Interviewer: The target is a DUF4440 domain-containing protein from Vulcanimicrobium alpinum.

Target sequence: MTTADAEHVEATVRALYAAFLEGDRARADALIADGFTFTSPYDDRIDRAAYFERCFPHGDRFKVFEIERVAVVRDDAFVSYRAALVDATTFSNADFVEVRGGRIQSAQVYFGASYRKGRFVPLPGT

Starting nanobody sequence: QVQLVESGGGLVQAGGSLRLSCAASGYIDDIFRMGWFRQAPGKEREGVAAMWLSNDYTLYADSVKGRFTISRDKGKNTVYLQMDSLKPEDTATYYCAARTRKDYVISDYQWGQGTQVTVSS

Structure prediction before any mutation:
């Protein structure tokens, strides 16, 4: 993996977060593979269509989304970020993102603890 | 820090047309999405049309699809709503809206003051 290849992987991954936060469906469509799968505590390897129906709209709930680090290993990226929602919930997550052929093949979200006004709150939906 | 000014509202007969304009000023470089909402008396404000400024992607409410068209003047950060085949149920105050993203902060909707559209039967 050259430095230029790693920079391309990181740029692709950052572009997906931007499309998600902005609700830009057309941009997100262009960035993800046909066989894309998405995994989170709520979603077990859901396909592209289910991702756009169930997950993508949640981008509108974010007030702050600060990527702390992107670590690229071959064609994969680990991403850590801090987020705040419009309802004042804050959390830190890590994502594992696989990129193949210039497109995002998969994304897996690992939830960190959530807080509101400095107090721990349960994970959403628990 | 975005100011939005709507114009072009008015009274029109059913079947007629109007064209609304929304000019954005202030910190306009960070706007990623502009659009139109409407609110009839006693109803909640609802989305009508939206445009993503980086790629001109558009989205319409089902109730207006095929009748309304959002467009922009790329050089002026002005968006338009062309409203054709107007119906009495389109009567509402129409609001221009914008969202911005700067660094890692995403804004709430920034709203104009609204412009009245009245469609007579």
């Amino acid at each position: 993996m050259t430095t230029a290849d790693a920079e391309h992987v990181e740029a692709t991954v950052r572009a997906l977060y931007a499309a998600f936060l902005e609700g830009d469906r057309a941009r997100a469509d262009a960035l993800i593979a046909d066989g894309f799968t998405f995994t989170s505590p709520y979603d077990d390897r859901i396909d592209r269509a289910a991702y756009f129906e169930r997950c993508f709209p949640h981008g509108d709930r974010f007030k702050v989304f600060e990527i702390e680090r992107v670590a690229v290993v071959r064609d994969d990226a680990f991403v850590s970020y801090r987020a705040a929602l419009v309802d004042a919930t804050t959390f830190s997550n890590a994502d594992f993102v696989e990129v193949r052929g210039g497109r995002i093949q998969s994304a897996q979200v690992y939830f960190g603890a959530s807080y509101r006004k400095g107090r721990f709150v349960p994970l959403p939906g628990t | 820090q975005v100011q939005l000014v709507e114009s072009g509202g008015g009274l029109v007969q059913a079947g007629g047309s109007l064209r609304l304009s929304c000019a954005a000023s202030g910190y306009i470089d960070d706007i990623f999405r502009m659009g139109w909402f409407r609110q009839a008396p006693g109803k909640e404000r609802e989305g009508v049309a939206a445009m993503w400024l980086s790629n001109d992607y558009t989205l319409y409410a089902d109730s207006v699809k095929g009748r309304f068209t959002i467009s922009r003047d790329k050089g002026k950060n002005t968006v338009y709503l062309q409203m054709d085949s107007l119906k009495p149920e389109d009567t509402a105050t129409y609001y221009c809206a914008a969202r911005t993203r700067k660094d890692y902060v995403i804004s709430d909707y920034q709203w104009g003051q609204g412009t009245q559209v009245t469609v007579s039967s």

Designer: All structures and binding effects here are computed predictions, not laboratory measurements.

Interviewer: With each chain numbered sequentially, the first mutant carries the binder swaps Y57W and R101I. What happens?

Designer: Y57, in CDR2, rests against the target's R25 and A26. R101, in CDR3, lies along the target's helical A18, L21 and E22 and forms a salt bridge with E22. Predicted binding is greatly reduced, and the mutant has no reliable placement on the target. Losing the charge or enlarging the ring could be responsible, but the pair cannot be separated. The starting design stays the baseline.

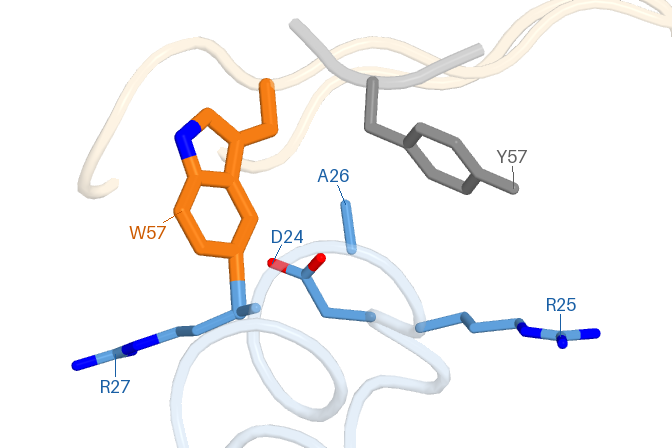
Y57W near target residues D24 to R27, with the old side chain gray, the new one orange and the target's residues blue. Here and below, any dashes link polar atoms that lie close in one sampled model; the text follows the consensus of the predictions, so the two can differ.

Interviewer: What about Y104R?

Designer: Y104, in CDR3, contacts V64 and E66 on a target strand and makes a backbone-to-backbone hydrogen bond with F65. The swap improves predicted binding and enters the baseline. Arginine keeps the same contacts, so they don't explain the gain, though a positive charge plausibly suits the acidic E66.

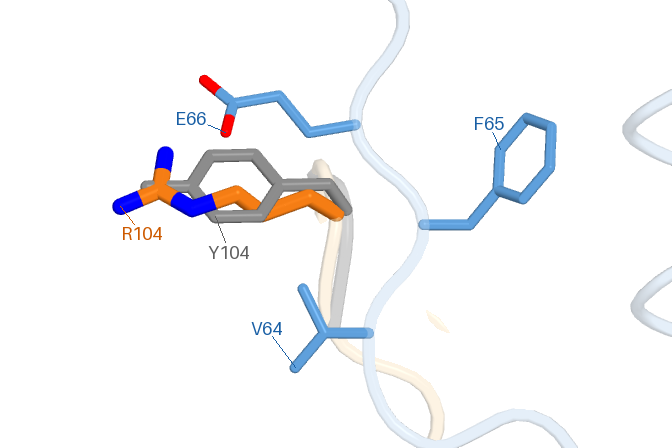
Y104R beside the target's V64, F65 and E66.

Interviewer: And I106K, in the same loop?

Designer: I106 nestles against the target's L21, F62, K63 and V64, pairing backbones with K63. With lysine, predicted binding is sharply reduced, and no dependable complex emerges. A charge probably fits poorly on this largely nonpolar patch, especially beside the target's own lysine.

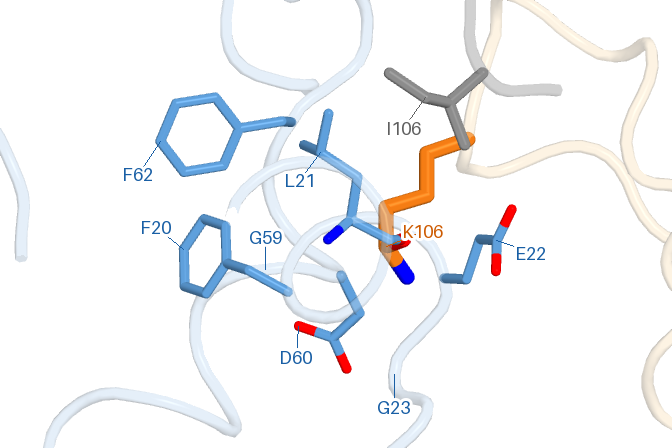
I106K with target residues including L21, D60 and F62.

Interviewer: How does R101K fare?

Designer: It replaces the arginine that covers the target's A18, L21 and E22 and pairs with E22's charge. Predicted binding is greatly reduced, leaving the binder's position uncertain. Lysine is also positive, so charge alone seems insufficient. Arginine's reach and flat, hydrogen-bonding tip may both matter.

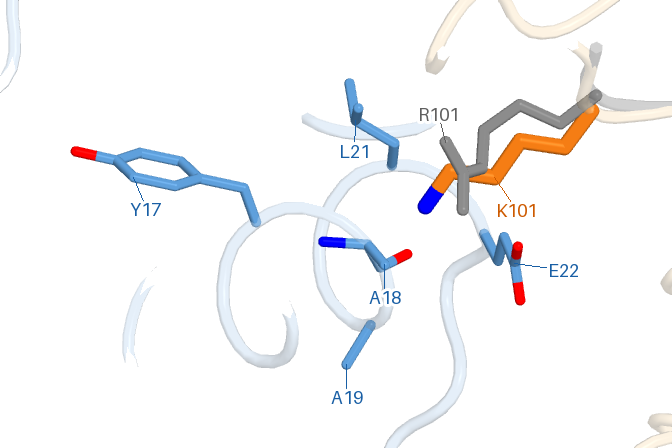
R101K overlaid on the baseline's pose, near the target's A18, L21 and E22.

Interviewer: What does Y57R do?

Designer: The tyrosine leans on the target's helical R25 and A26. Swapping it brings a large reduction in predicted binding. Arginine touches A26 but no longer R25, perhaps because the two positive side chains avoid each other.

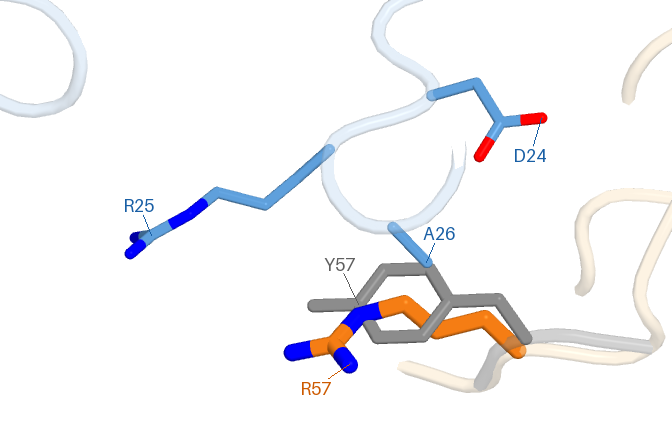
Y57R next to the target's D24, R25 and A26.

Interviewer: And N55Y?

Designer: N55, in CDR2, hydrogen bonds to D24 in a target loop. Predicted binding is strongly reduced. Tyrosine gives up that bond and meets the target's R27 instead. Elsewhere, the binder's W52 gains a hydrogen bond to the target's G23 backbone, while R101 loses its close fit against the target's E22. The likely cost is trading a small polar partner for a ring that disturbs the fit.

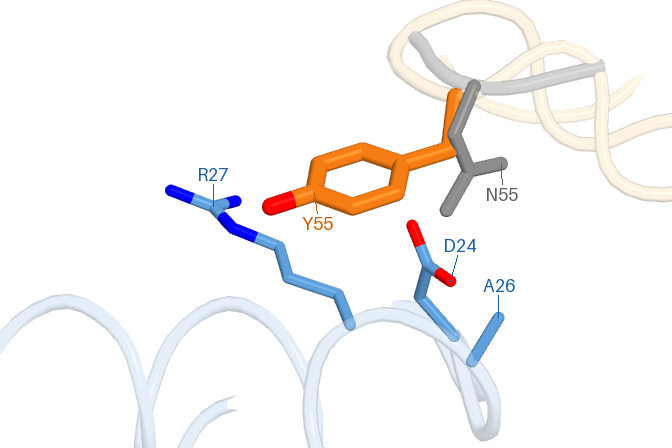
N55Y with the target's D24, A26 and R27.

Interviewer: What happens with Y57F?

Designer: This removes only the hydroxyl from the ring lying against the target's R25 and A26. Predicted binding is reduced, though less than with arginine. Phenylalanine keeps A26 and loses R25, and the binder's W52 again gains a bond to the target's G23 backbone. The hydroxyl may help hold the ring against R25.

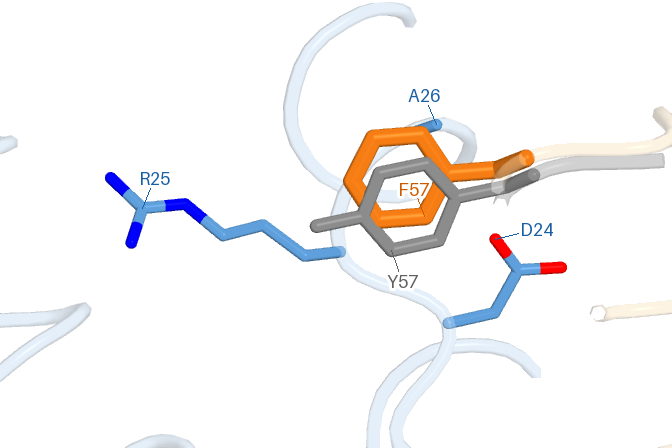
Y57F beside the target's D24, R25 and A26.

Interviewer: How about N55D?

Designer: The asparagine bonded to the target's D24 becomes an acid of similar shape, and predicted binding is reduced. In place of the hydrogen bond, two negative charges now sit close together and presumably repel.

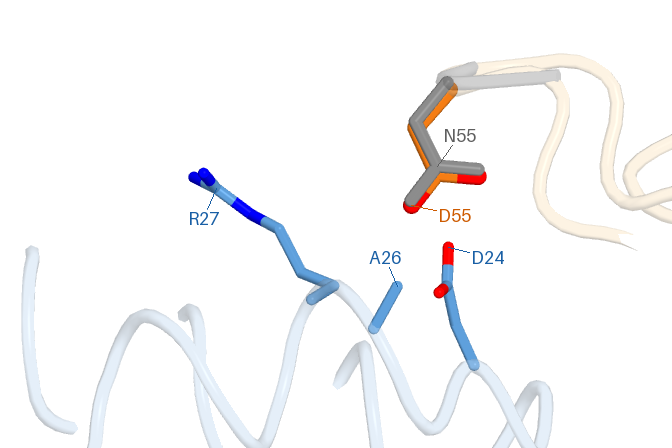
N55D near the target's D24, A26 and R27.

Interviewer: What comes of W52N?

Designer: W52, in CDR2, covers the target's G23 and D24 and hydrogen bonds to the backbone of E22. Predicted binding is heavily reduced, with no trustworthy bound arrangement. Asparagine can donate a hydrogen bond too, but it probably lacks the reach and broad surface to cover this loop.

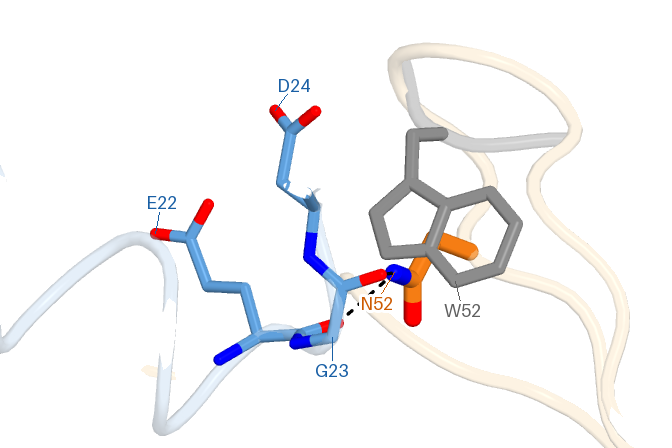
W52N with the target's E22, G23 and D24.

Interviewer: And S54K?

Designer: S54, also in CDR2, only grazes the target's D24. Predicted binding is essentially unchanged, so the baseline still carries just Y104R. Lysine forms a salt bridge with the target's E22 but also approaches its positive R27, and the two effects may cancel.

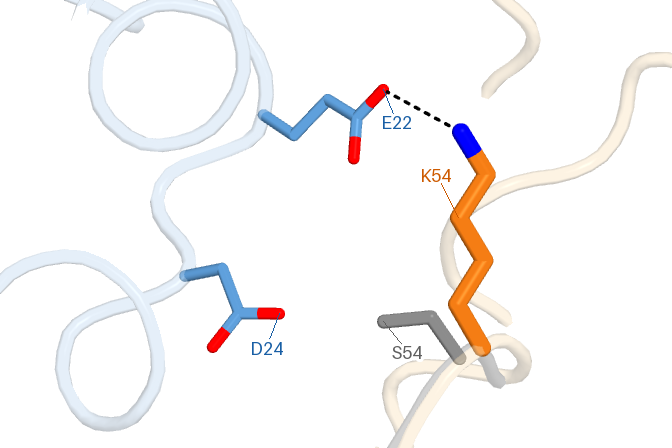
S54K beside the target's E22 and D24.

Interviewer: What about S54F?

Designer: It replaces the same serine at the edge of the target's D24. Predicted binding is improved, and this mutant becomes the baseline. The ring settles against the target's R27, probably adding contact surface without the repulsion that lysine brings.

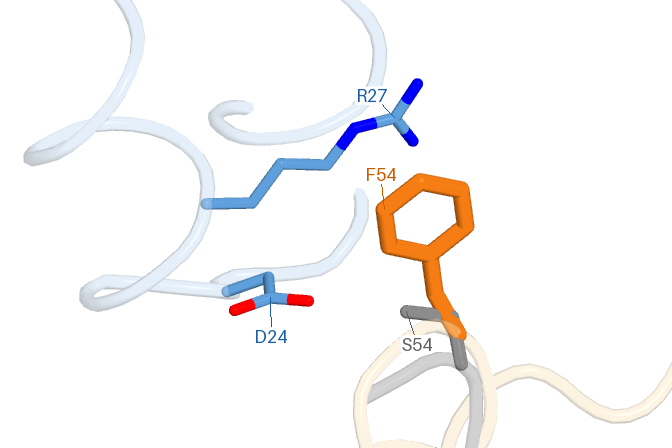
S54F near the target's D24 and R27.

Interviewer: How does N55L turn out?

Designer: N55 still makes its hydrogen bond to the target's D24 in this baseline. Leucine greatly reduces predicted binding, and the binder cannot be placed with confidence. Leucine is similar in size, but its side chain cannot hydrogen bond. Together with the tyrosine and aspartate mutants, this suggests that D24 wants a compact, neutral donor.

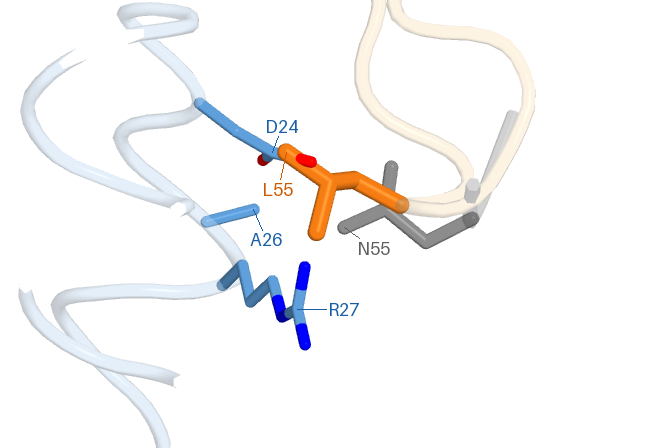
N55L overlaid on the baseline's pose, with the target's D24, A26 and R27.

Interviewer: What do V105Y and D108A do together?

Designer: Both sit in CDR3, where V105 just brushes the target's K63 and D108 hardly reaches its V86. The pair improves predicted binding, and both swaps join the baseline. Y105 lies against the target's V64, while A108 makes no consistent contact. The binder's R33 also regains a hydrogen bond to the target's E22 backbone, present in the starting design. The added ring may help, as may removing the acid, but neither swap is isolated.

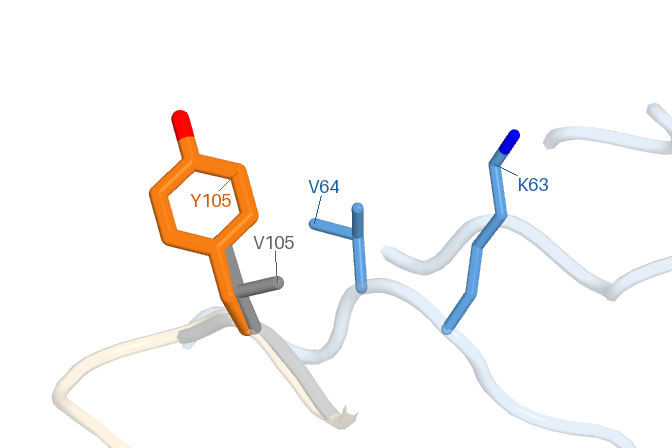
V105Y beside the target's K63 and V64.

Interviewer: And Y57F combined with I106Y?

Designer: Y57 touches the target's R25 and A26, while I106 fits against its F62, K63 and V64 and pairs backbones with K63. Predicted binding is reduced by a wide margin. F57 keeps only A26. Y106 retains the backbone bond but trades its other contacts for the target's L21, and the binder's R101 no longer lies snugly against A18, L21 and E22. The larger ring may crowd R101, although Y57F is unfavorable alone and may share the cost.

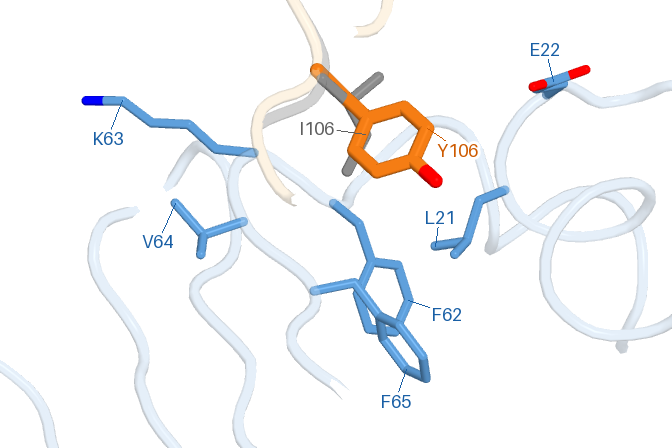
I106Y with the target's L21, E22 and F62 to F65.

Interviewer: What about F32Y with F54P?

Designer: F32, in CDR1, rests on the target's E22, and F54 on its R27. Predicted binding is greatly reduced, with no credible complex to inspect, so neither swap is kept. Proline removes an aromatic ring and could distort CDR2, while the new hydroxyl could crowd the area around E22. Either or both may be the cause.

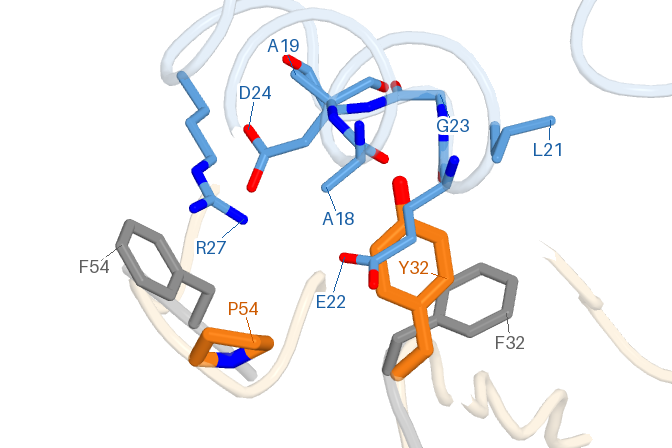
F32Y and F54P overlaid on the baseline's pose, with target residues including E22, D24 and R27.

Interviewer: Which design is best overall?

Designer: The one carrying Y104R, S54F, V105Y and D108A. Its predicted binding is greatly improved over the start, and its interface is modelled with confidence, now including a salt bridge from the binder's R104 to the target's E66.

Final sequence: QVQLVESGGGLVQAGGSLRLSCAASGYIDDIFRMGWFRQAPGKEREGVAAMWLFNDYTLYADSVKGRFTISRDKGKNTVYLQMDSLKPEDTATYYCAARTRKDRYISAYQWGQGTQVTVSS

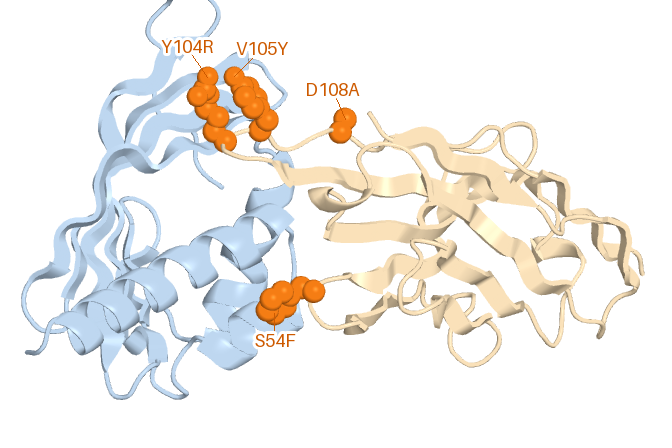
The whole final complex, with the target pale blue, the binder pale orange and the side chains that differ from the start as orange spheres.

Interviewer: So what does this target want from a binder?

Designer: The predictions favor binder arginines facing the target's acids: R101 at E22, R104 at E66, and R33 and R99 at D60, though those last two are never swapped. Along the target's F62 to E66 stretch, they favor backbone pairing through binder positions 104 and 106, with a nonpolar isoleucine at 106. Tyrosine at 105 is supported only together with alanine at 108.

Across the target's E22 to R27 stretch, the modelled interface rests on the binder's aromatic F32, W52, F54 and Y57, with N55 as a small hydrogen bond donor to D24. The predictions argue against lysine at 101 or 106, shrinking W52, dropping the hydroxyl of Y57, and putting an acidic, bulky or nonpolar side chain at 55.